The target was a bacterial HTH OST-type domain-containing protein, or possibly a single domain of it, and the binder was a nanobody.

Target sequence: MRKESIPVDLDIVNDIIKELFNKKDVIRTSDIIRQYCGGFYSNKGISAFRSFNAQFGKLLKRNEEFLGIHEVRAGVSEKDDLDHPTTTSEWEGSVS

Starting nanobody, numbered sequentially rather than by an antibody scheme: QVQLQESGGGLVQPGGSLRLSCAASGSISSIGTMGWYRQAPGKQREQVATILSSGTAYYADSVKGRFTISRDNAKNTVYLQMNSLKPEDTAVYYCNAFFRVSRRGFSDSWGQGTQVTVSS

The predicted pose of the binder on its target:
Amino acid sequence: MRKESIPVDLDIVNDIIKELFNKKDVIRTSDIIRQYCGGFYSNKGISAFRSFNAQFGKLLKRNEEFLGIHEVRAGVSEKDDLDHPTTTSEWEGSVS
Amino acid sequence: QVQLQESGGGLVQPGGSLRLSCAASGSISSIGTMGWYRQAPGKQREQVATILSSGTAYYADSVKGRFTISRDNAKNTVYLQMNSLKPEDTAVYYCNAFFRVSRRGFSDSWGQGTQVTVSS
Repeated sequence: MRKESIPVDLDIVNDIIKELFNKKDVIRTSDIIRQYCGGFYSNKGISAFRSFNAQFGKLLKRNEEFLGIHEVRAGVSEKDDLDHPTTTSEWEGSVS
Repeated sequence: QVQLQESGGGLVQPGGSLRLSCAASGSISSIGTMGWYRQAPGKQREQVATILSSGTAYYADSVKGRFTISRDNAKNTVYLQMNSLKPEDTAVYYCNAFFRVSRRGFSDSWGQGTQVTVSS
């Protein structure tokens, strides 16, 4: 069973990751959140440790083997869907 | 605070149908992925169907071809059409949704559940 503390289905995450890799060689946690949740928004005023974005990132990290990914960069600057600055991690596919 | 309210459960004979609804209420800026889960006595809660905000739907293998998830974004409501019901579908059905309030990121909430009983 691939359930975590947030009710995110890892099989769905896996399908999203495969779809993203059809388009890009490097994907971001924010890309996955956008597809899964319908948007990506900074945790302004909320601790990053306890935020939804941080929990999603930890879920990816704990499940790298199942998802076939590995983290290649952390703390990458970008903007959320309201143009607020934030950070994310970047991932590459593991060797096939 | 966002509240989810399930309805539509009940007692039905094998082969019958039920339609579940789950309406989200409260101060909601946007609603994302919504889903249905179920828990039978003595078992862990399991995913039944999930619908992304894009409209893409996913189903547990045990319900594929029999259940259909849909959503009405204007009403912040998710539905589960359950056809060809079997005794093994007997469970409390819960909805879950990801949502945003104000300028905050996503969080999730659970409904209190609705009982579905399929009696032989």

The site spanned helices and loops of the target, including the stretch around Pro7 and Ile12, the segment from Tyr36 to Tyr41, and Phe52. Nothing was measured in a laboratory: all structures and binding effects were computational predictions. Each step was made on the working design, the best so far, and compared with it.

The first step put lysine in place of the nanobody's Asp108, a CDR3 residue lying against the target's Pro7. Computed binding went down. The pose shifted, the lysine only grazed Pro7 and Tyr36, and the nanobody's Tyr37 lost its hydrogen bond to the Pro7 backbone. A long, charged side chain probably suited this nonpolar spot poorly.

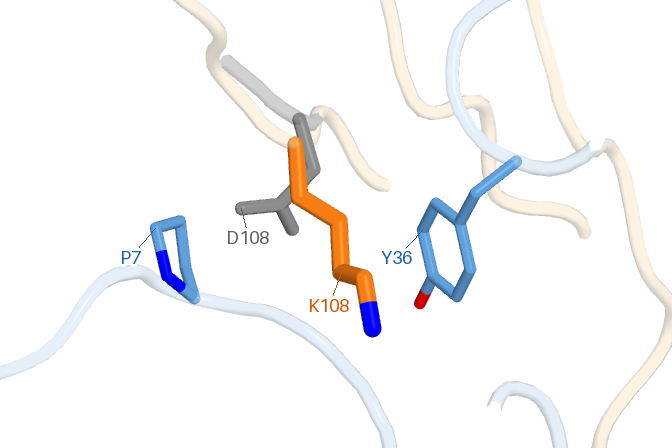
Lysine in place of Asp108 near the target's Pro7 and Tyr36, with the old binder laid onto the new pose (old side chain gray, new one orange, target residues blue). Here and below, any dashes link polar atoms that lie close in one sampled model; a bond that most other predictions lack is treated as absent in the text.

Next came glutamate in place of Tyr58, which reached from CDR2 to the target's Ile12 and Asp15. Computed binding fell sharply, and the complex could not be modelled reliably. A negative charge may have been repelled by the target's nearby aspartates.

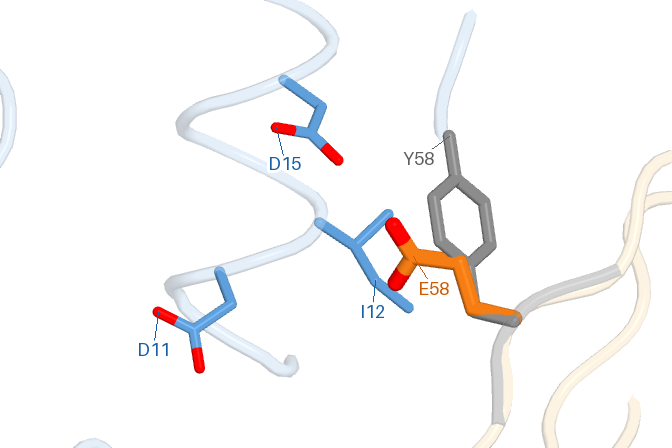
Glutamate in place of Tyr58, overlaid on the earlier pose beside the target's Asp11, Ile12 and Asp15.

The third step paired arginine in place of Ser53 with tryptophan in place of Phe98. The CDR2 serine had brushed the target's Cys37 and Gly38, while the CDR3 phenylalanine rested on Pro7 and Phe52. Together they lowered computed binding. The arginine bonded to the Gly38 backbone and the tryptophan added Val8, Tyr36 and Cys37, but the nanobody's Tyr37, Asp108 and Trp110 lost interactions with Pro7. Those losses may have outweighed the gains, though neither substitution could be blamed alone.

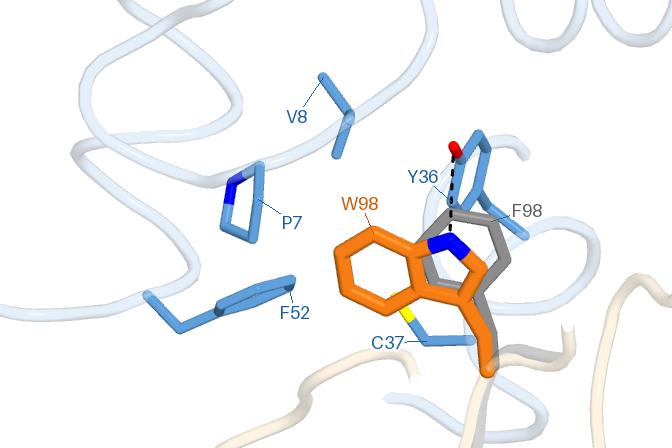
Tryptophan in place of Phe98 among the target's Pro7, Val8, Tyr36, Cys37 and Phe52, with the old binder laid onto the new pose.

Leucine was then tried in place of Arg100, a CDR3 residue leaning on the target's Tyr41. Computed binding held steady, so the arginine stayed. Leucine met the same ring, suggesting that the contact needed no charge.

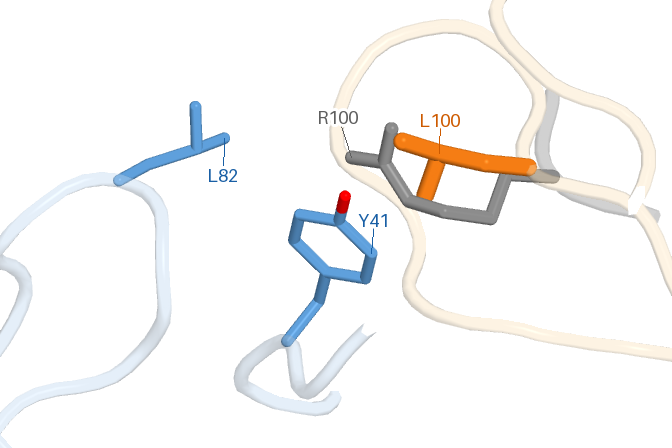
Leucine in place of Arg100, with the target's Tyr41 and Leu82.

The following step combined tyrosine in place of Leu52 with serine in place of Asp108. The CDR2 leucine had lightly touched the target's Ile12, Gln35 and Tyr36, and the aspartate lay on Pro7. Computed binding dropped steeply. No dependable pose emerged, and this step alone could not separate the two effects.

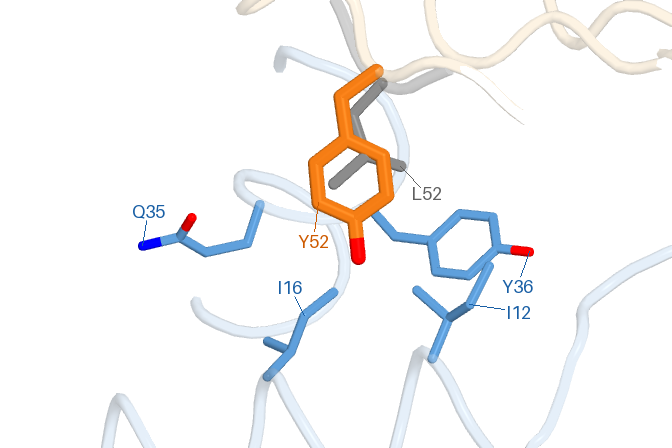
Tyrosine in place of Leu52, overlaid on the earlier pose near the target's Ile12, Ile16, Gln35 and Tyr36.

Still on the starting nanobody, methionine went in place of Phe98 and valine in place of Asp108. Both old residues had contacted the target's Pro7, and the phenylalanine also met Phe52. Computed binding went up, and the pair entered the working design. Methionine kept both contacts and added Tyr36, while valine lay against Ile6, Pro7 and Phe52. The nanobody's Gly105 also formed a backbone hydrogen bond with the target's Ser42. A flexible nonpolar chain and the removal of a charge plausibly suited this hydrophobic patch, but neither was tested separately.

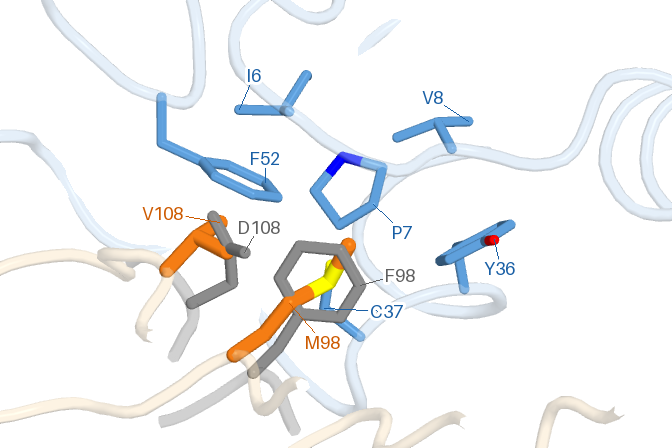
Methionine in place of Phe98 and valine in place of Asp108, with the target's Ile6, Pro7, Val8, Tyr36, Cys37 and Phe52.

Threonine in place of Leu52 followed, at a position now just skimming the target's Gln35 and Tyr36. The result was a large fall in computed binding, with no trustworthy pose. The leucine's faint contacts did not explain so great a loss.

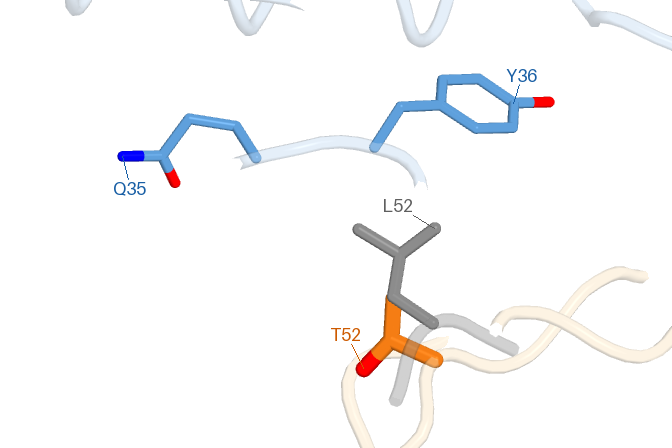
Threonine in place of Leu52, overlaid on the earlier pose beside the target's Gln35 and Tyr36.

The eighth step placed tryptophan in place of Phe106, whose ring sat in CDR3 against the target's Cys37, Gly39, Tyr41 and Phe52. Computed binding rose, and the substitution was carried forward. Tryptophan kept those contacts, reached Gly38 and hydrogen-bonded to the Gly39 backbone, while the nanobody's Thr33 gained a backbone bond with the target's Cys37. Glycines leave a loop's backbone accessible, which probably favored a broader ring bearing an NH donor.

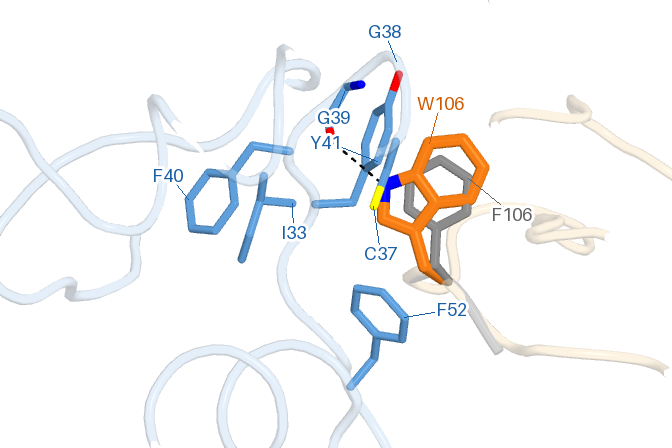
Tryptophan in place of Phe106, with the target's Ile33, Cys37, Gly38, Gly39, Phe40, Tyr41 and Phe52.

Also in CDR3, lysine was tried in place of Arg103, which rested on the target's Leu82. Computed binding was essentially unchanged, and the arginine remained. Lysine made the same contact, as might be expected from another long, positive side chain.

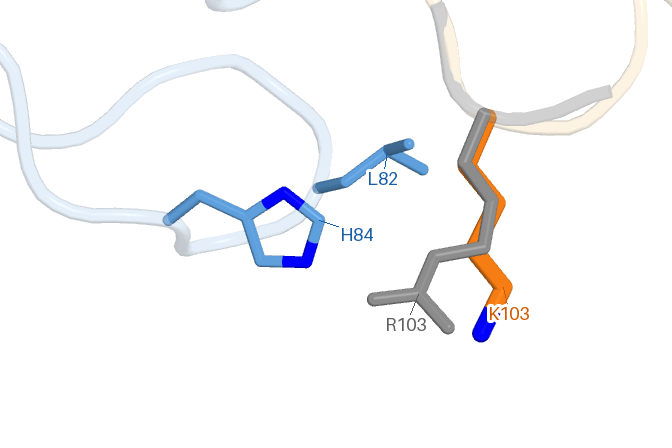
Lysine in place of Arg103 near the target's Leu82 and His84.

Then came leucine in place of Arg104, a neighbor with only glancing contact to the target's Tyr41 and Ser42. Again computed binding stayed level, and the substitution was not kept. The leucine grazed the target's Lys44, and the nanobody's Arg103 left Leu82, so this edge of the interface seemed to contribute little.

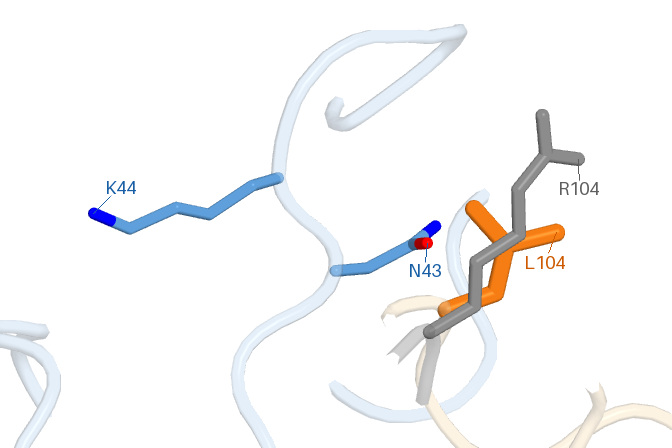
Leucine in place of Arg104 near the target's Asn43 and Lys44.

In CDR1, the next step introduced leucine in place of Thr33. The threonine lay against the target's Tyr36 and hydrogen-bonded to its backbone, besides making the backbone bond with Cys37. Computed binding went down a long way. Leucine still touched Tyr36 but lost both bonds, probably because it was bulkier and had no hydroxyl.

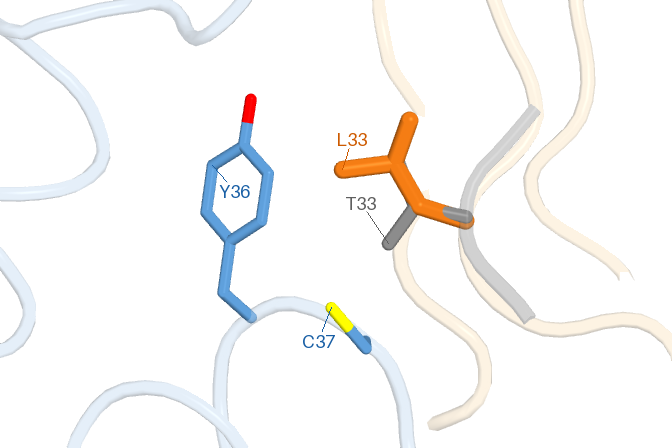
Leucine in place of Thr33, with the target's Tyr36 and Cys37.

Serine in place of Thr33 altered the same contacts with Tyr36 and Cys37. Computed binding declined, though less than with leucine. Despite its hydroxyl, serine also lost both bonds, and the nanobody's Met98 and Trp106 slipped off the target's Cys37 and Gly38, respectively. Threonine's methyl branch may have held the hydroxyl in a bonding position.

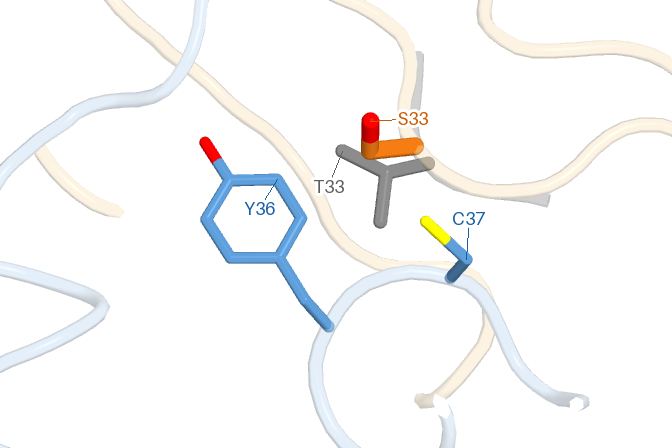
Serine in place of Thr33, with the target's Tyr36 and Cys37.

Tyrosine in place of Leu52 then returned on its own, the leucine again lightly touching the target's Ile12, Gln35 and Tyr36. Computed binding plunged, leaving no reliable pose. This substitution could therefore have accounted for the earlier loss alongside Ser108. Since the smaller threonine had also fared badly, the position may have needed leucine's particular shape and nonpolar character.

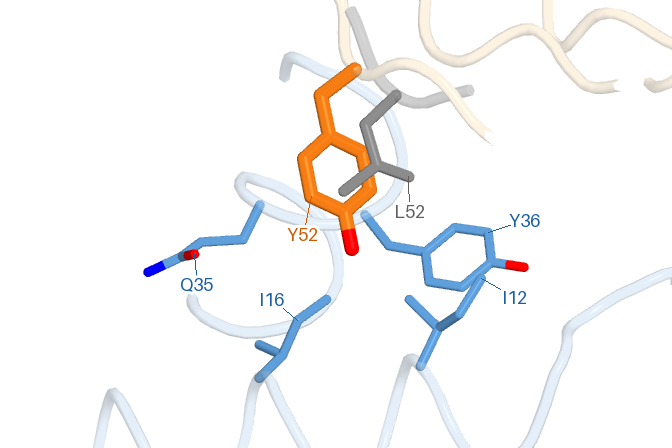
Tyrosine in place of Leu52, with the target's Ile12, Ile16, Gln35 and Tyr36.

Another step put asparagine in place of Tyr58, which by then lay on the target's Ile12. Computed binding climbed, and asparagine joined the working design. It kept Ile12 and hydrogen-bonded to Asp9 and Asp11, while the nanobody's Gln47 and Thr50 also bonded to Asp9. Some contacts with the target's Cys37 and Gly38 were lost, including the backbone bond from Thr33. A short, neutral amide could donate hydrogen bonds to the acidic patch that had probably repelled glutamate.

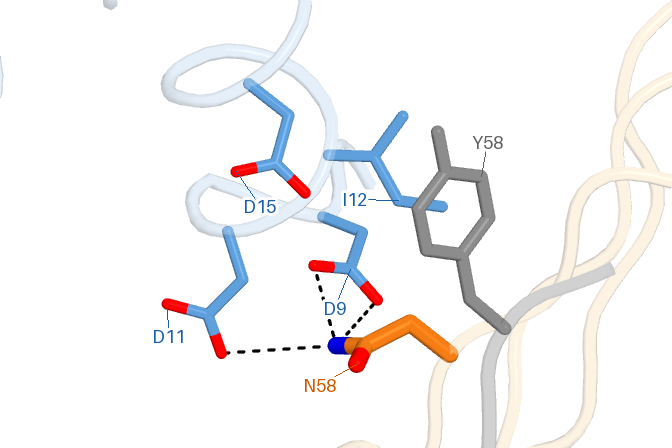
Asparagine in place of Tyr58, with the target's Asp9, Asp11, Ile12 and Asp15.

Serine next went in place of both Gly32 and Trp106. The CDR1 glycine had scarcely reached the target's Cys37, whereas the tryptophan covered Cys37, Gly39, Tyr41 and Phe52 and bonded to the Gly39 backbone. Computed binding sank heavily, and no pose was credible. Removing the large ring was the likelier cause, although an effect at position 32 could not be excluded.

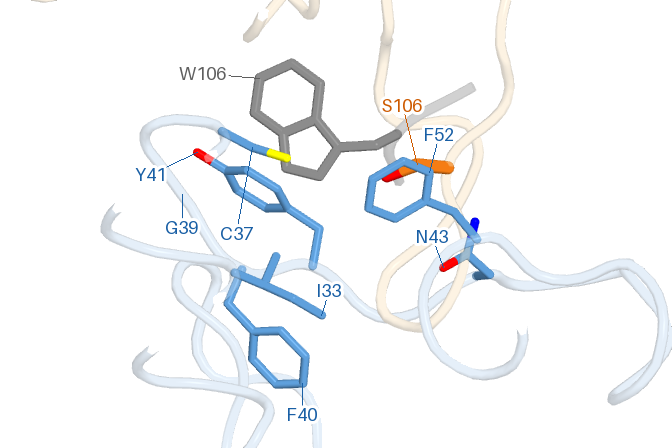
Serine in place of Trp106, overlaid on the earlier pose among the target's Ile33, Cys37, Gly39, Phe40, Tyr41, Asn43 and Phe52.

A further step joined valine in place of Thr33 with arginine in place of Thr50. The former threonine had bonded to the target's Tyr36 backbone; the latter, in CDR2, had bonded to Asp9 and touched Ile12. Down went computed binding, by a wide margin. Valine touched Tyr36 without the hydrogen bond. Arginine bonded to Tyr36 and the Pro7 backbone but gave up the Asp9 bond and the Ile12 contact. Either lost hydroxyl could have mattered.

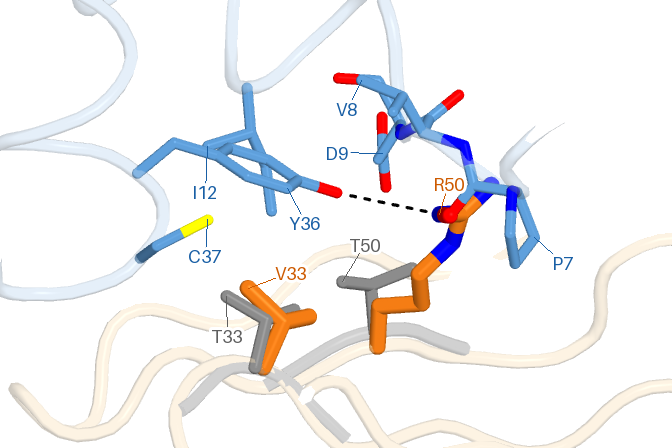
Valine in place of Thr33 and arginine in place of Thr50, with the target's Pro7, Val8, Asp9, Ile12, Tyr36 and Cys37.

The best design overall carried Asn58, Met98, Trp106 and Val108. Its computed binding was far above that of the starting nanobody, and its interface was predicted with confidence.

Final sequence: QVQLQESGGGLVQPGGSLRLSCAASGSISSIGTMGWYRQAPGKQREQVATILSSGTANYADSVKGRFTISRDNAKNTVYLQMNSLKPEDTAVYYCNAMFRVSRRGWSVSWGQGTQVTVSS

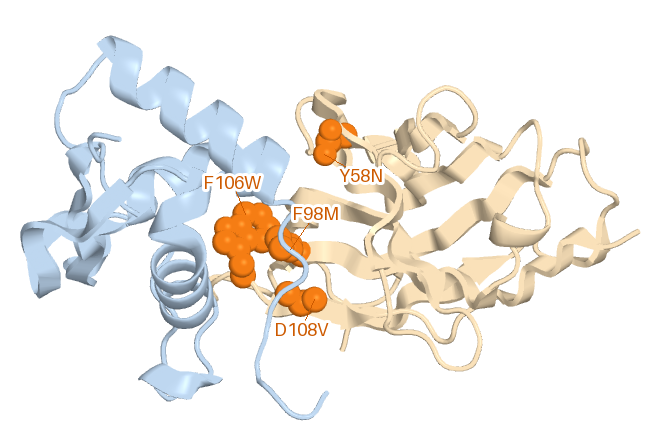
The final complex, with the target pale blue, the nanobody pale orange and the side chains that differ from the start as orange spheres.

Against this target, the predictions favored nonpolar cover for Ile6, Pro7 and Phe52, supplied jointly by the nanobody's Met98 and Val108, with framework Tyr37 and Trp110 also on Pro7. They favored a large aromatic hydrogen-bond donor at nanobody position 106 for the target's Cys37-to-Tyr41 segment, and neutral donors at 47, 50 and 58 for the acidic patch at Asp9 and Asp11. The nanobody's Thr33 and Leu52, both beside the target's Tyr36, were best left alone, while positions 100, 103 and 104 tolerated the substitutions tried without gain. The predictions argued against a negative charge at 58, lysine at 108, and trading away threonine's hydrogen bond at 33.